A surface crowded with arginine and lysine poses a chemical problem: a binder must accommodate those charges while also covering the nonpolar patches between them. The target here, a bacterial helix-turn-helix domain-containing protein, presented such a surface to a helical minibinder of 93 residues.

Target sequence: MHEIMNAKGGQDTSRALLSGWISRADLAQELEVTEGTLRRWTLERWGPPCIRAGRKIYYRRSAVIEWLEDQEAADLRRARRGARR

Starting binder: SHLSPEEREEDEELRERLEDLADEVEWDLLVRRDRGGGISEREKRQYLDLLEMLDYLIDIVDNGGALSEETRRMIERAIERIRRAFERLVRAQ

Modelled complex:
């Protein structure tokens, strides 16, 4: 469970139209990569999926979280085998 | 190290223009690649070349501190050339 903050006001998430989404700029900042890196991931069909709304690129937060969980699971399997991390 | 408010605003506007253009070029490539009819390897390389140039320019803005007037003018001219090249690529269809 990686829902961090969706417990605000319940039905008010429809008022925050983008509460379930994160811009490419904000995602790049959160992942500590460049927007160019995210662009390359998309072009290589890797990383979380995204859409374009207007001139900006957005990611659904649940898809980003799912992708991060996949990376975490892979790291845990390597750590369990005794590989250094 | 610190930029004046005016220099920061100018660099921010330039960065946004570069990112908006890069997103536009990227998305047009994705749409054409995924819609059927396909895209030739030559056309795909042309898109990727434009994107590489845009990423390079963004890196200059992000890592260069305050841009000199000469560098800013060069980047503005590069944006115009890239936009014209992109428009030709789109119209070739």
């Amino acid at each position: 469970m990686h829902e961090i903050m969706n417990a605000k006001g319940g039905q008010d998430t429809s008022r925050a139209l983008l509460s379930g989404w994160i811009s490419r700029a904000d995602l790049a900042q959160e992942l500590e990569v460049t927007e160019g890196t995210l662009r390359r991931w998309t072009l290589e069909r890797w990383g979380p999926p995204c859409i374009r709304a207007g001139r900006k690129i957005y990611y659904r937060r649940s898809a980003v979280i799912e992708w991060l969980e996949d990376q975490e699971a892979a790291d845990l399997r390597r750590a369990r085998r005794g590989a250094r991390r | 190290s610190h930029l004046s408010p005016e220099e920061r605003e100018e660099d921010e506007e330039l960065r946004e223009r570069l990112e908006d253009l890069a997103d536009e070029v990227e998305w047009d490539l994705l749409v054409r690649r995924d819609r059927g009819g396909g895209i030739s390897e030559r056309e795909k390389r042309q898109y990727l070349d434009l994107l590489e140039m845009l990423d390079y320019l963004i890196d200059i803005v992000d890592n260069g501190g305050a841009l000199s007037e000469e560098t800013r003018r060069m980047i503005e001219r590069a944006i115009e050339r890239i936009r014209r090249a992109f428009e030709r690529l789109v119209r070739a269809q």

All structures and outcomes were computed, and none was checked by experiment. Each trial altered the template, meaning the best binder up to that point.

## Trial 1: Glu19, Asp23 and Glu26

The binder's Glu19 went to Arg, Asp23 to Glu and Glu26 to Lys. All had formed salt bridges with the target's Arg39, and the latter two also with its Arg24. Once these substitutions were in the sequence, predicted affinity was far lower. No reliable pose emerged, and the starting design remained the template. Positive side chains facing arginines were a likely cause, though no substitution was tested alone.

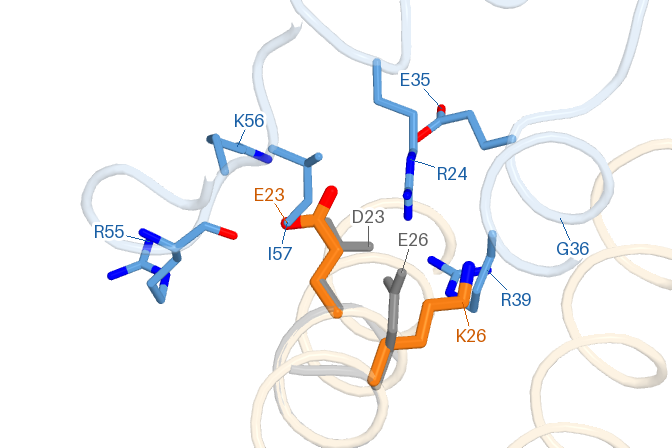
Asp23 to Glu and Glu26 to Lys, laid onto the earlier pose near target Arg24, Arg39 and Ile57, with old side chains gray, new ones orange and target residues blue. Dashes in these pictures mark polar contacts in a single prediction; only those that persist from model to model count as bonds in the text.

## Trial 2: Glu19 and Trp27

Glu19 to Leu was paired with Trp27 to Met. The glutamate had touched the target's Glu35 and Arg39, while the tryptophan lay against its Cys50, Ile51, Arg52 and Ile57. The way I see it, the pair was a large loss for predicted binding. The binder could not be placed with confidence. Flexible methionine may have been a poor stand-in for a broad ring, but leucine could equally have been responsible.

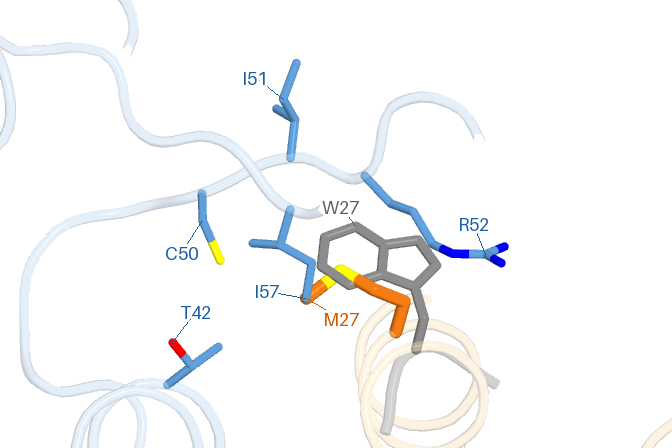
Trp27 to Met beside target Cys50, Ile51, Arg52 and Ile57.

## Trial 3: Glu16

Glu16 to Lys reversed a binder charge that had paired with the target's Lys56. In this model, the substitution appeared to leave the binder much worse at binding the target. No dependable pose remained, probably because attraction to Lys56 had become repulsion.

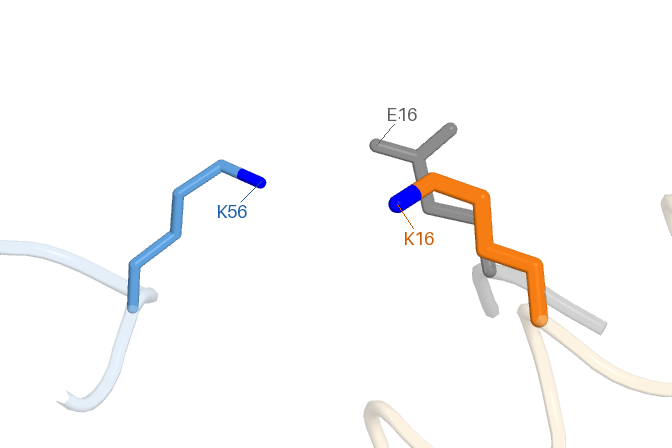
Glu16 to Lys beside target Lys56.

## Trial 4: Glu26, Arg33 and Asp34

Glu26 became Val, Arg33 became Ser and Asp34 became Tyr. On the target, Glu26 had bridged Arg24 and Arg39, Arg33 had hydrogen-bonded to the Leu43 backbone, and Asp34 had paired with Arg45. With all three in the sequence, predicted affinity was lower. Valine still rested on the target's Arg39 and Leu43, serine made no lasting contact, and tyrosine hydrogen-bonded to Arg45. Lost salt bridges plausibly explained the decline, including those from binder Asp20 to target Arg55 and binder Asp55 to target Arg39.

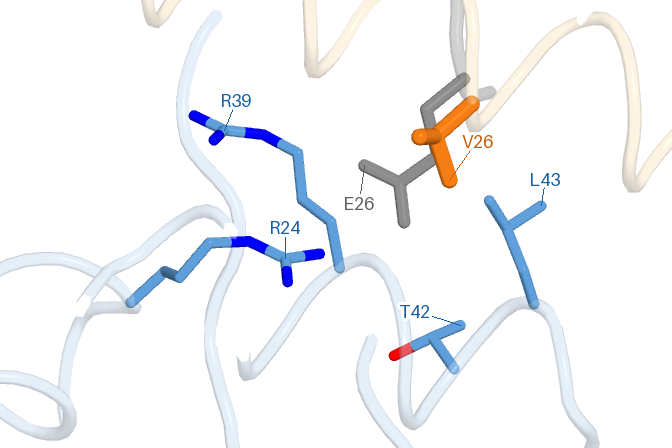
Glu26 to Val among target Arg24, Arg39, Thr42 and Leu43.

## Trial 5: Arg15

Arg15 to Met replaced the binder's salt-bridge partner for the target's Glu35. As I read it, this was a heavy loss for modelled binding. The variant had no trustworthy pose. Methionine is long but neutral, which suggested that the charge helped position the binder.

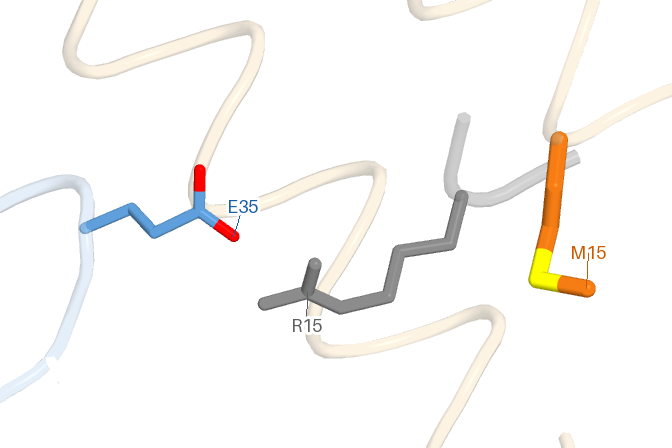
Arg15 to Met, laid onto the earlier pose beside target Glu35.

## Trial 6: Leu30 and Glu76

Leu30 to Ile came with Glu76 to Leu. Leu30 had leaned on the target's Thr42 and Leu43, whereas Glu76, in the binder's third helix, had no steady contact with the target. In this model, the pair appeared to make the binder better at binding, and the variant became the template. Ile30 kept only Leu43, and Leu76 stayed out of the interface. Binder Asp55 settled against target Gly36, while binder Glu19 lost its bridge to Arg39. These contacts did not clearly explain the gain, and neither substitution could be credited alone.

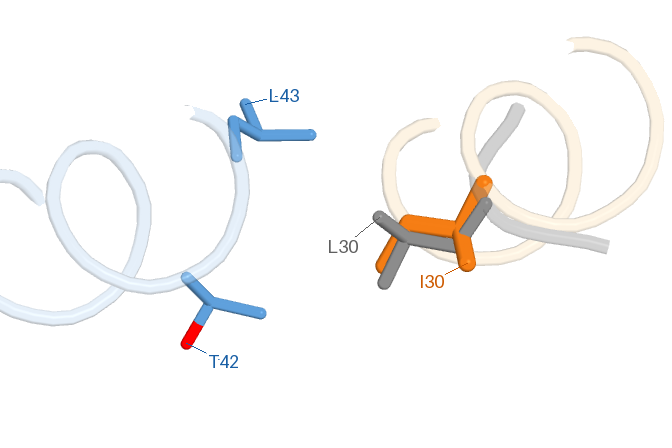
Leu30 to Ile beside target Thr42 and Leu43.

## Trial 7: Ile30 and Leu48

Ile30 went to Val and Leu48 to Phe. The isoleucine had packed against the target's Leu43, which Leu48 only grazed. Once both were in place, predicted affinity was about the same, so the template was kept. Val30 just brushed the target's Thr42 and Leu43, and Phe48 remained marginal. Renewed contacts elsewhere, such as binder Glu19 with target Arg39, may have offset the looser packing.

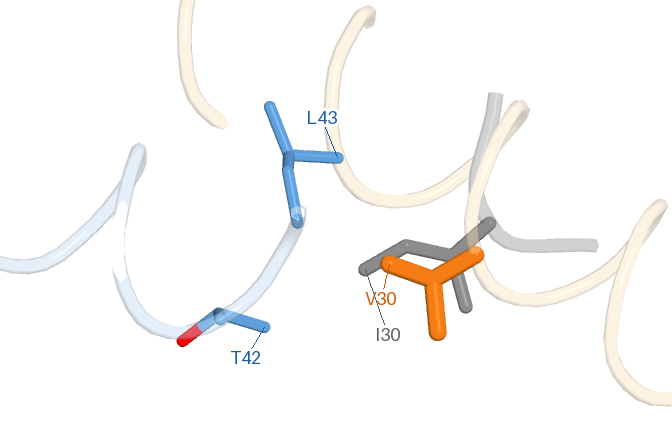
Ile30 to Val beside target Thr42 and Leu43.

## Trial 8: Glu19

Glu19 to Asn was tried alone. In the template, this glutamate paired with the target's Lys56 but also pressed against the like charge of its Glu35. The way I see it, the substitution was a gain for predicted binding, and it was carried forward. Asn19 still lay against Glu35 and hydrogen-bonded to the target's Arg39, which binder Ala22 now touched, although Glu26 lost its bridge to that arginine. A neutral amide probably relieved the repulsion while remaining a polar partner.

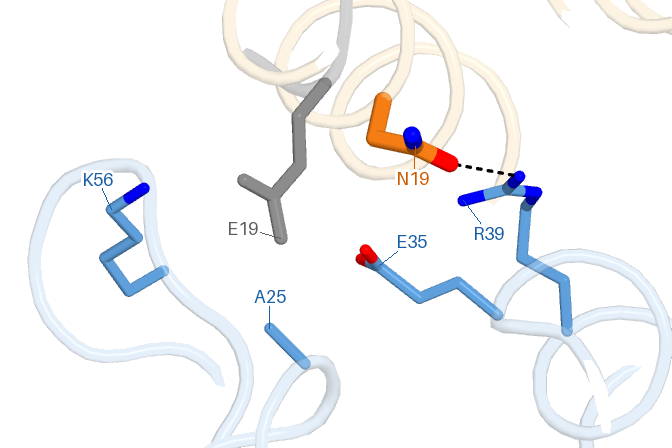
Glu19 to Asn among target Glu35, Arg39 and Lys56.

## Trial 9: Asp20 and Leu51

Asp20 became Pro and Leu51 became Lys. The aspartate had formed salt bridges with the target's Arg55 and Lys56, and the leucine had skimmed its Leu43. In this model, the pair appeared to weaken binding greatly. Lys51 packed against Leu43, but Pro20 held no steady contact, and binder Glu16 let go of Lys56. Proline removed a charge and may have strained the helix, while lysine added positive charge near a basic surface.

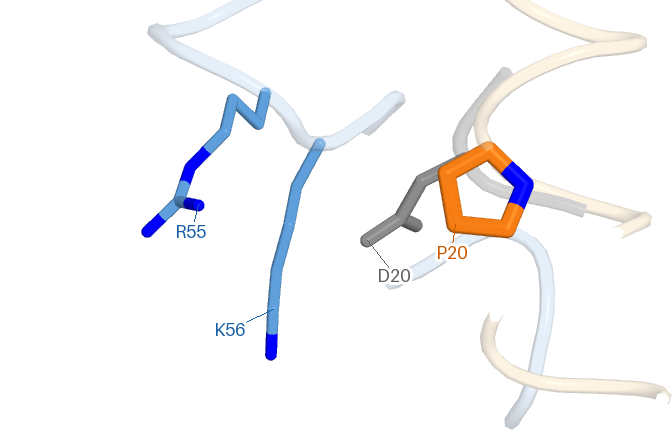
Asp20 to Pro beside target Arg55 and Lys56.

## Trial 10: Glu16 and Glu26

Glu16 to Asp was combined with Glu26 to Lys. Glu16 had paired with the target's Lys56, and Glu26 with its Arg24 while resting on Arg39 and Leu43. With these substitutions, computed affinity was far lower. No credible pose was found. Lysine facing arginines was the obvious suspect, but the shorter aspartate might also have fallen short of Lys56.

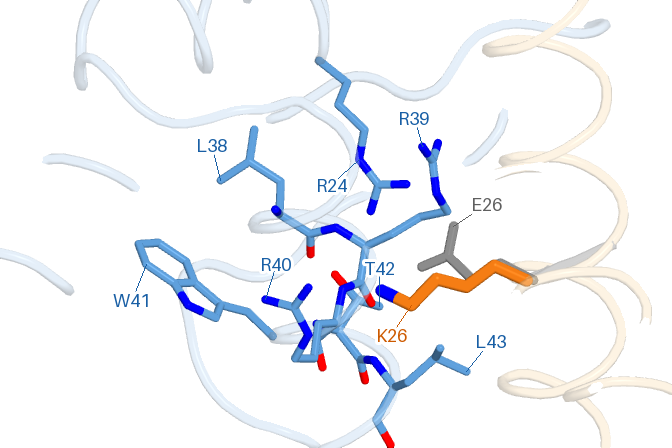
Glu26 to Lys, laid onto the earlier pose near target Arg24, Arg39 and Leu43.

## Trial 11: Asp23, Glu26 and Ile58

Asp23 went to Phe, Glu26 to Gln and Ile58 to Leu. Asp23 had bridged the target's Arg24 and Arg39 and also met its Arg52 and Ile57. Glu26 had shared Arg24, and Ile58 had only brushed Arg39. To my eye, the set was a major loss for predicted binding. The pose became too uncertain to interpret. Removing both acids presumably left Arg24 without a countercharge, and phenylalanine may have crowded the site.

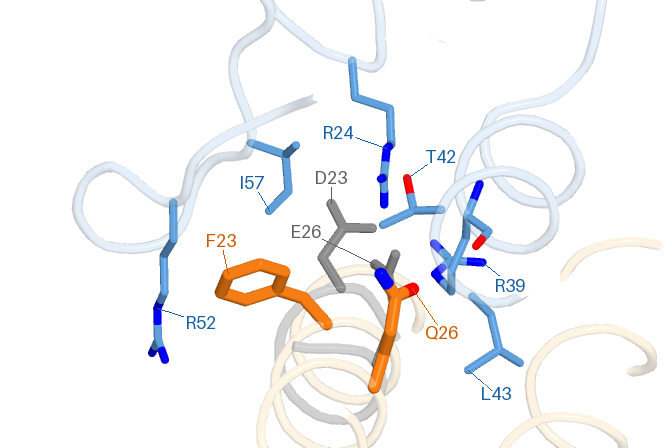
Asp23 to Phe and Glu26 to Gln near target Arg24, Arg39, Arg52 and Ile57.

## Trial 12: Asp20 and Trp27

Asp20 to Thr accompanied Trp27 to Tyr. Asp20 had engaged the target's Arg55 and Lys56, and Trp27 had covered its strand around Ile51 and Ile57. In this model, the pair appeared to leave the binder far worse at binding. Thr20 merely rested on the target's Arg55, and Tyr27 kept only Arg52. Lost charge pairing and a smaller ring could both have contributed.

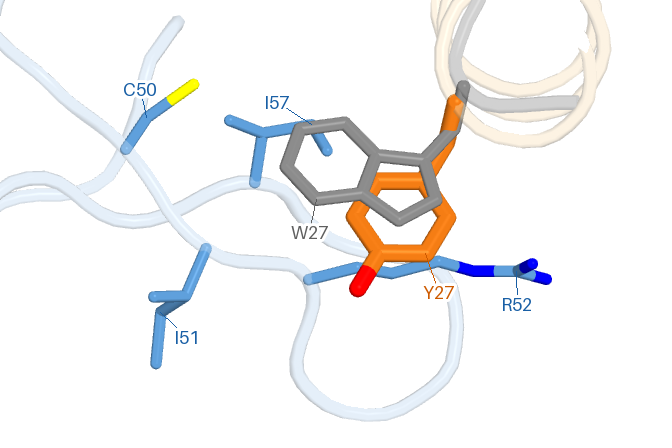
Trp27 to Tyr beside target Cys50, Ile51, Arg52 and Ile57.

## Trial 13: Asp20

Asp20 to Ser put a small hydroxyl side chain where the carboxylate had met the target's Arg55 and Lys56. Once serine was in the sequence, predicted affinity was lower. It scarcely reached Arg55, and binder Glu16 lost its bridge to Lys56. Polarity alone apparently could not replace the charge.

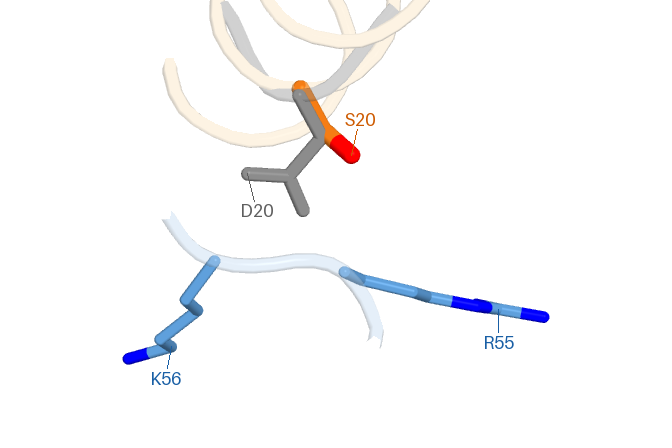
Asp20 to Ser beside target Arg55 and Lys56.

## Trial 14: Asp20

Asp20 to Trp offered the target's Arg55 and Lys56 an aromatic ring in place of their acidic partner. The way I see it, this was a large loss for expected binding. The ring lay against Arg55, but the salt bridges were gone and the binder shifted. Every replacement tried here lacked negative charge, the likely common cause, and bulk probably added to the penalty.

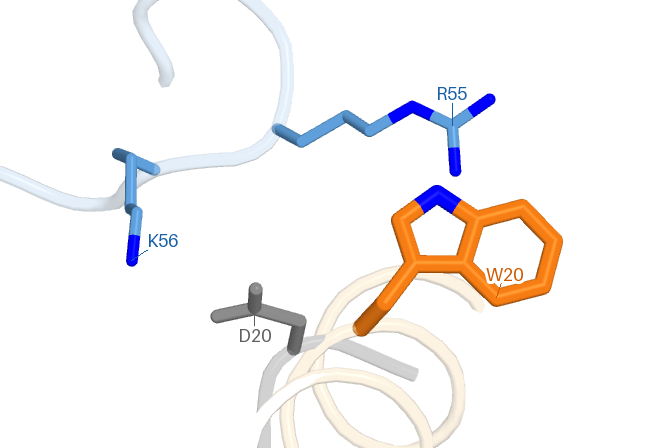
Asp20 to Trp beside target Arg55 and Lys56.

## Trial 15: Asn19

Asn19 to Phe replaced the amide that touched the target's Glu35 and hydrogen-bonded to its Arg39. In this model, the binder appeared much worse at binding. Phe19 kept the Glu35 contact but lost the hydrogen bond, and binder Glu26 regained its bridge to Arg39. Removing charge was apparently not enough, as a large nonpolar ring seemed ill suited to these charged neighbors.

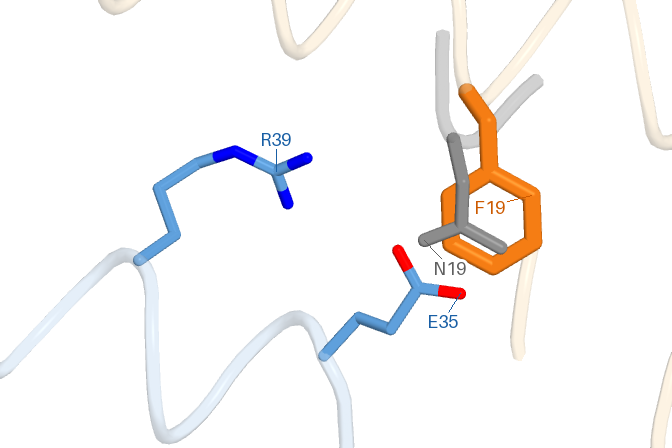
Asn19 to Phe beside target Glu35 and Arg39.

## Trial 16: Glu24, Arg72 and Arg83

The binder's Glu24 became Ala, Arg72 became Ile and Arg83 became Gln. Glu24 had packed against the target's Arg52 without a salt bridge, and neither third-helix arginine had steadily touched the target. Once all three were in the sequence, predicted affinity was higher, and the variant became the template. Ala24 only grazed Arg52, and Ile72 and Gln83 stayed clear, so contacts did not explain the gain. Alanine's preference for helices or the reduced positive charge may have helped.

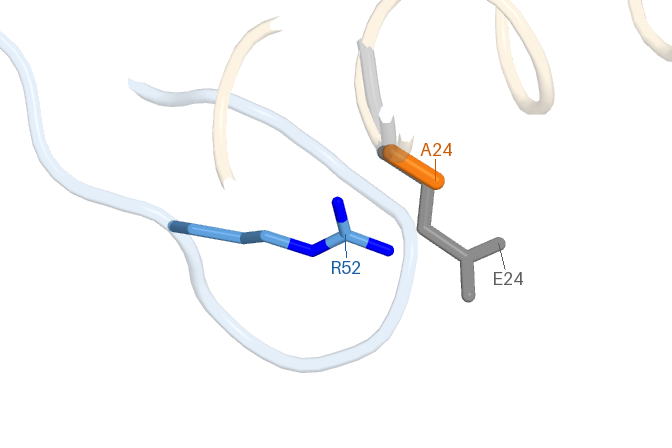
Glu24 to Ala beside target Arg52.

## Trial 17: Ala22

Ala22 to Val enlarged a binder side chain that sat against the target's Arg39. As I see it, this was a severe loss for predicted binding. No convincing pose survived. Branched valine may have crowded Arg39, and it also suits helices less well than alanine.

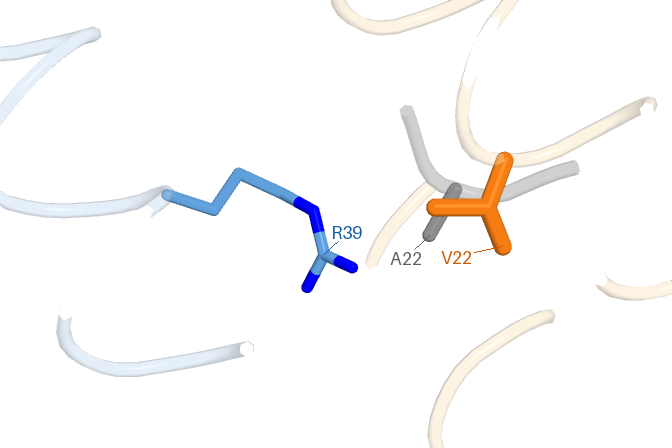
Ala22 to Val beside target Arg39.

## The resulting design

The best design was the template from trial 16, which carried Glu19 to Asn, Glu24 to Ala, Leu30 to Ile, Arg72 to Ile, Glu76 to Leu and Arg83 to Gln. Its predicted binding was far better than the starting design's, and its interface was modelled with confidence.

Final binder: SHLSPEEREEDEELRERLNDLADAVEWDLIVRRDRGGGISEREKRQYLDLLEMLDYLIDIVDNGGALSEETIRMILRAIERIQRAFERLVRAQ

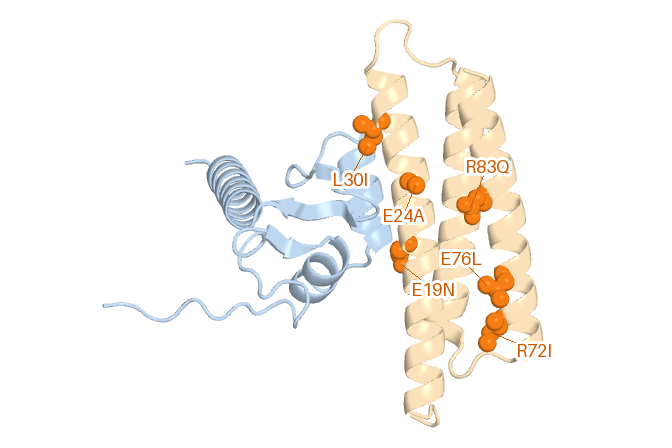
The final complex, with the target pale blue, the binder pale orange and side chains that differ from the start as orange spheres.

The predictions favored a first helix that met the target's positive charges with acids: Glu16 for Lys56, Asp20 for Arg55 and Lys56, Asp23 for Arg24 and Arg39, Glu26 for Arg24, and Asp34 for Arg45. From the second helix, binder Asp55 paired with target Arg39 and Arg40. Among these acids, only Glu16 and Asp20 were tested singly.

Near the target's Glu35 and Arg39, the predictions preferred neutral, polar Asn19 and small Ala22. Binder Arg15 also seemed worth keeping, although it was not among the final contacts. Broad Trp27 covered the target's Cys50, Ile51, Arg52 and Ile57, while aliphatic Leu29 and Ile30 lay against its Leu43, whose backbone bonded to binder Arg33.

The models disfavored positive charge at binder position 16, loss of the acid at 20, and added nonpolar bulk at 19 or 22. Less directly, through combined substitutions, they also argued against removing the acids at 23 and 26 or shrinking the ring at 27.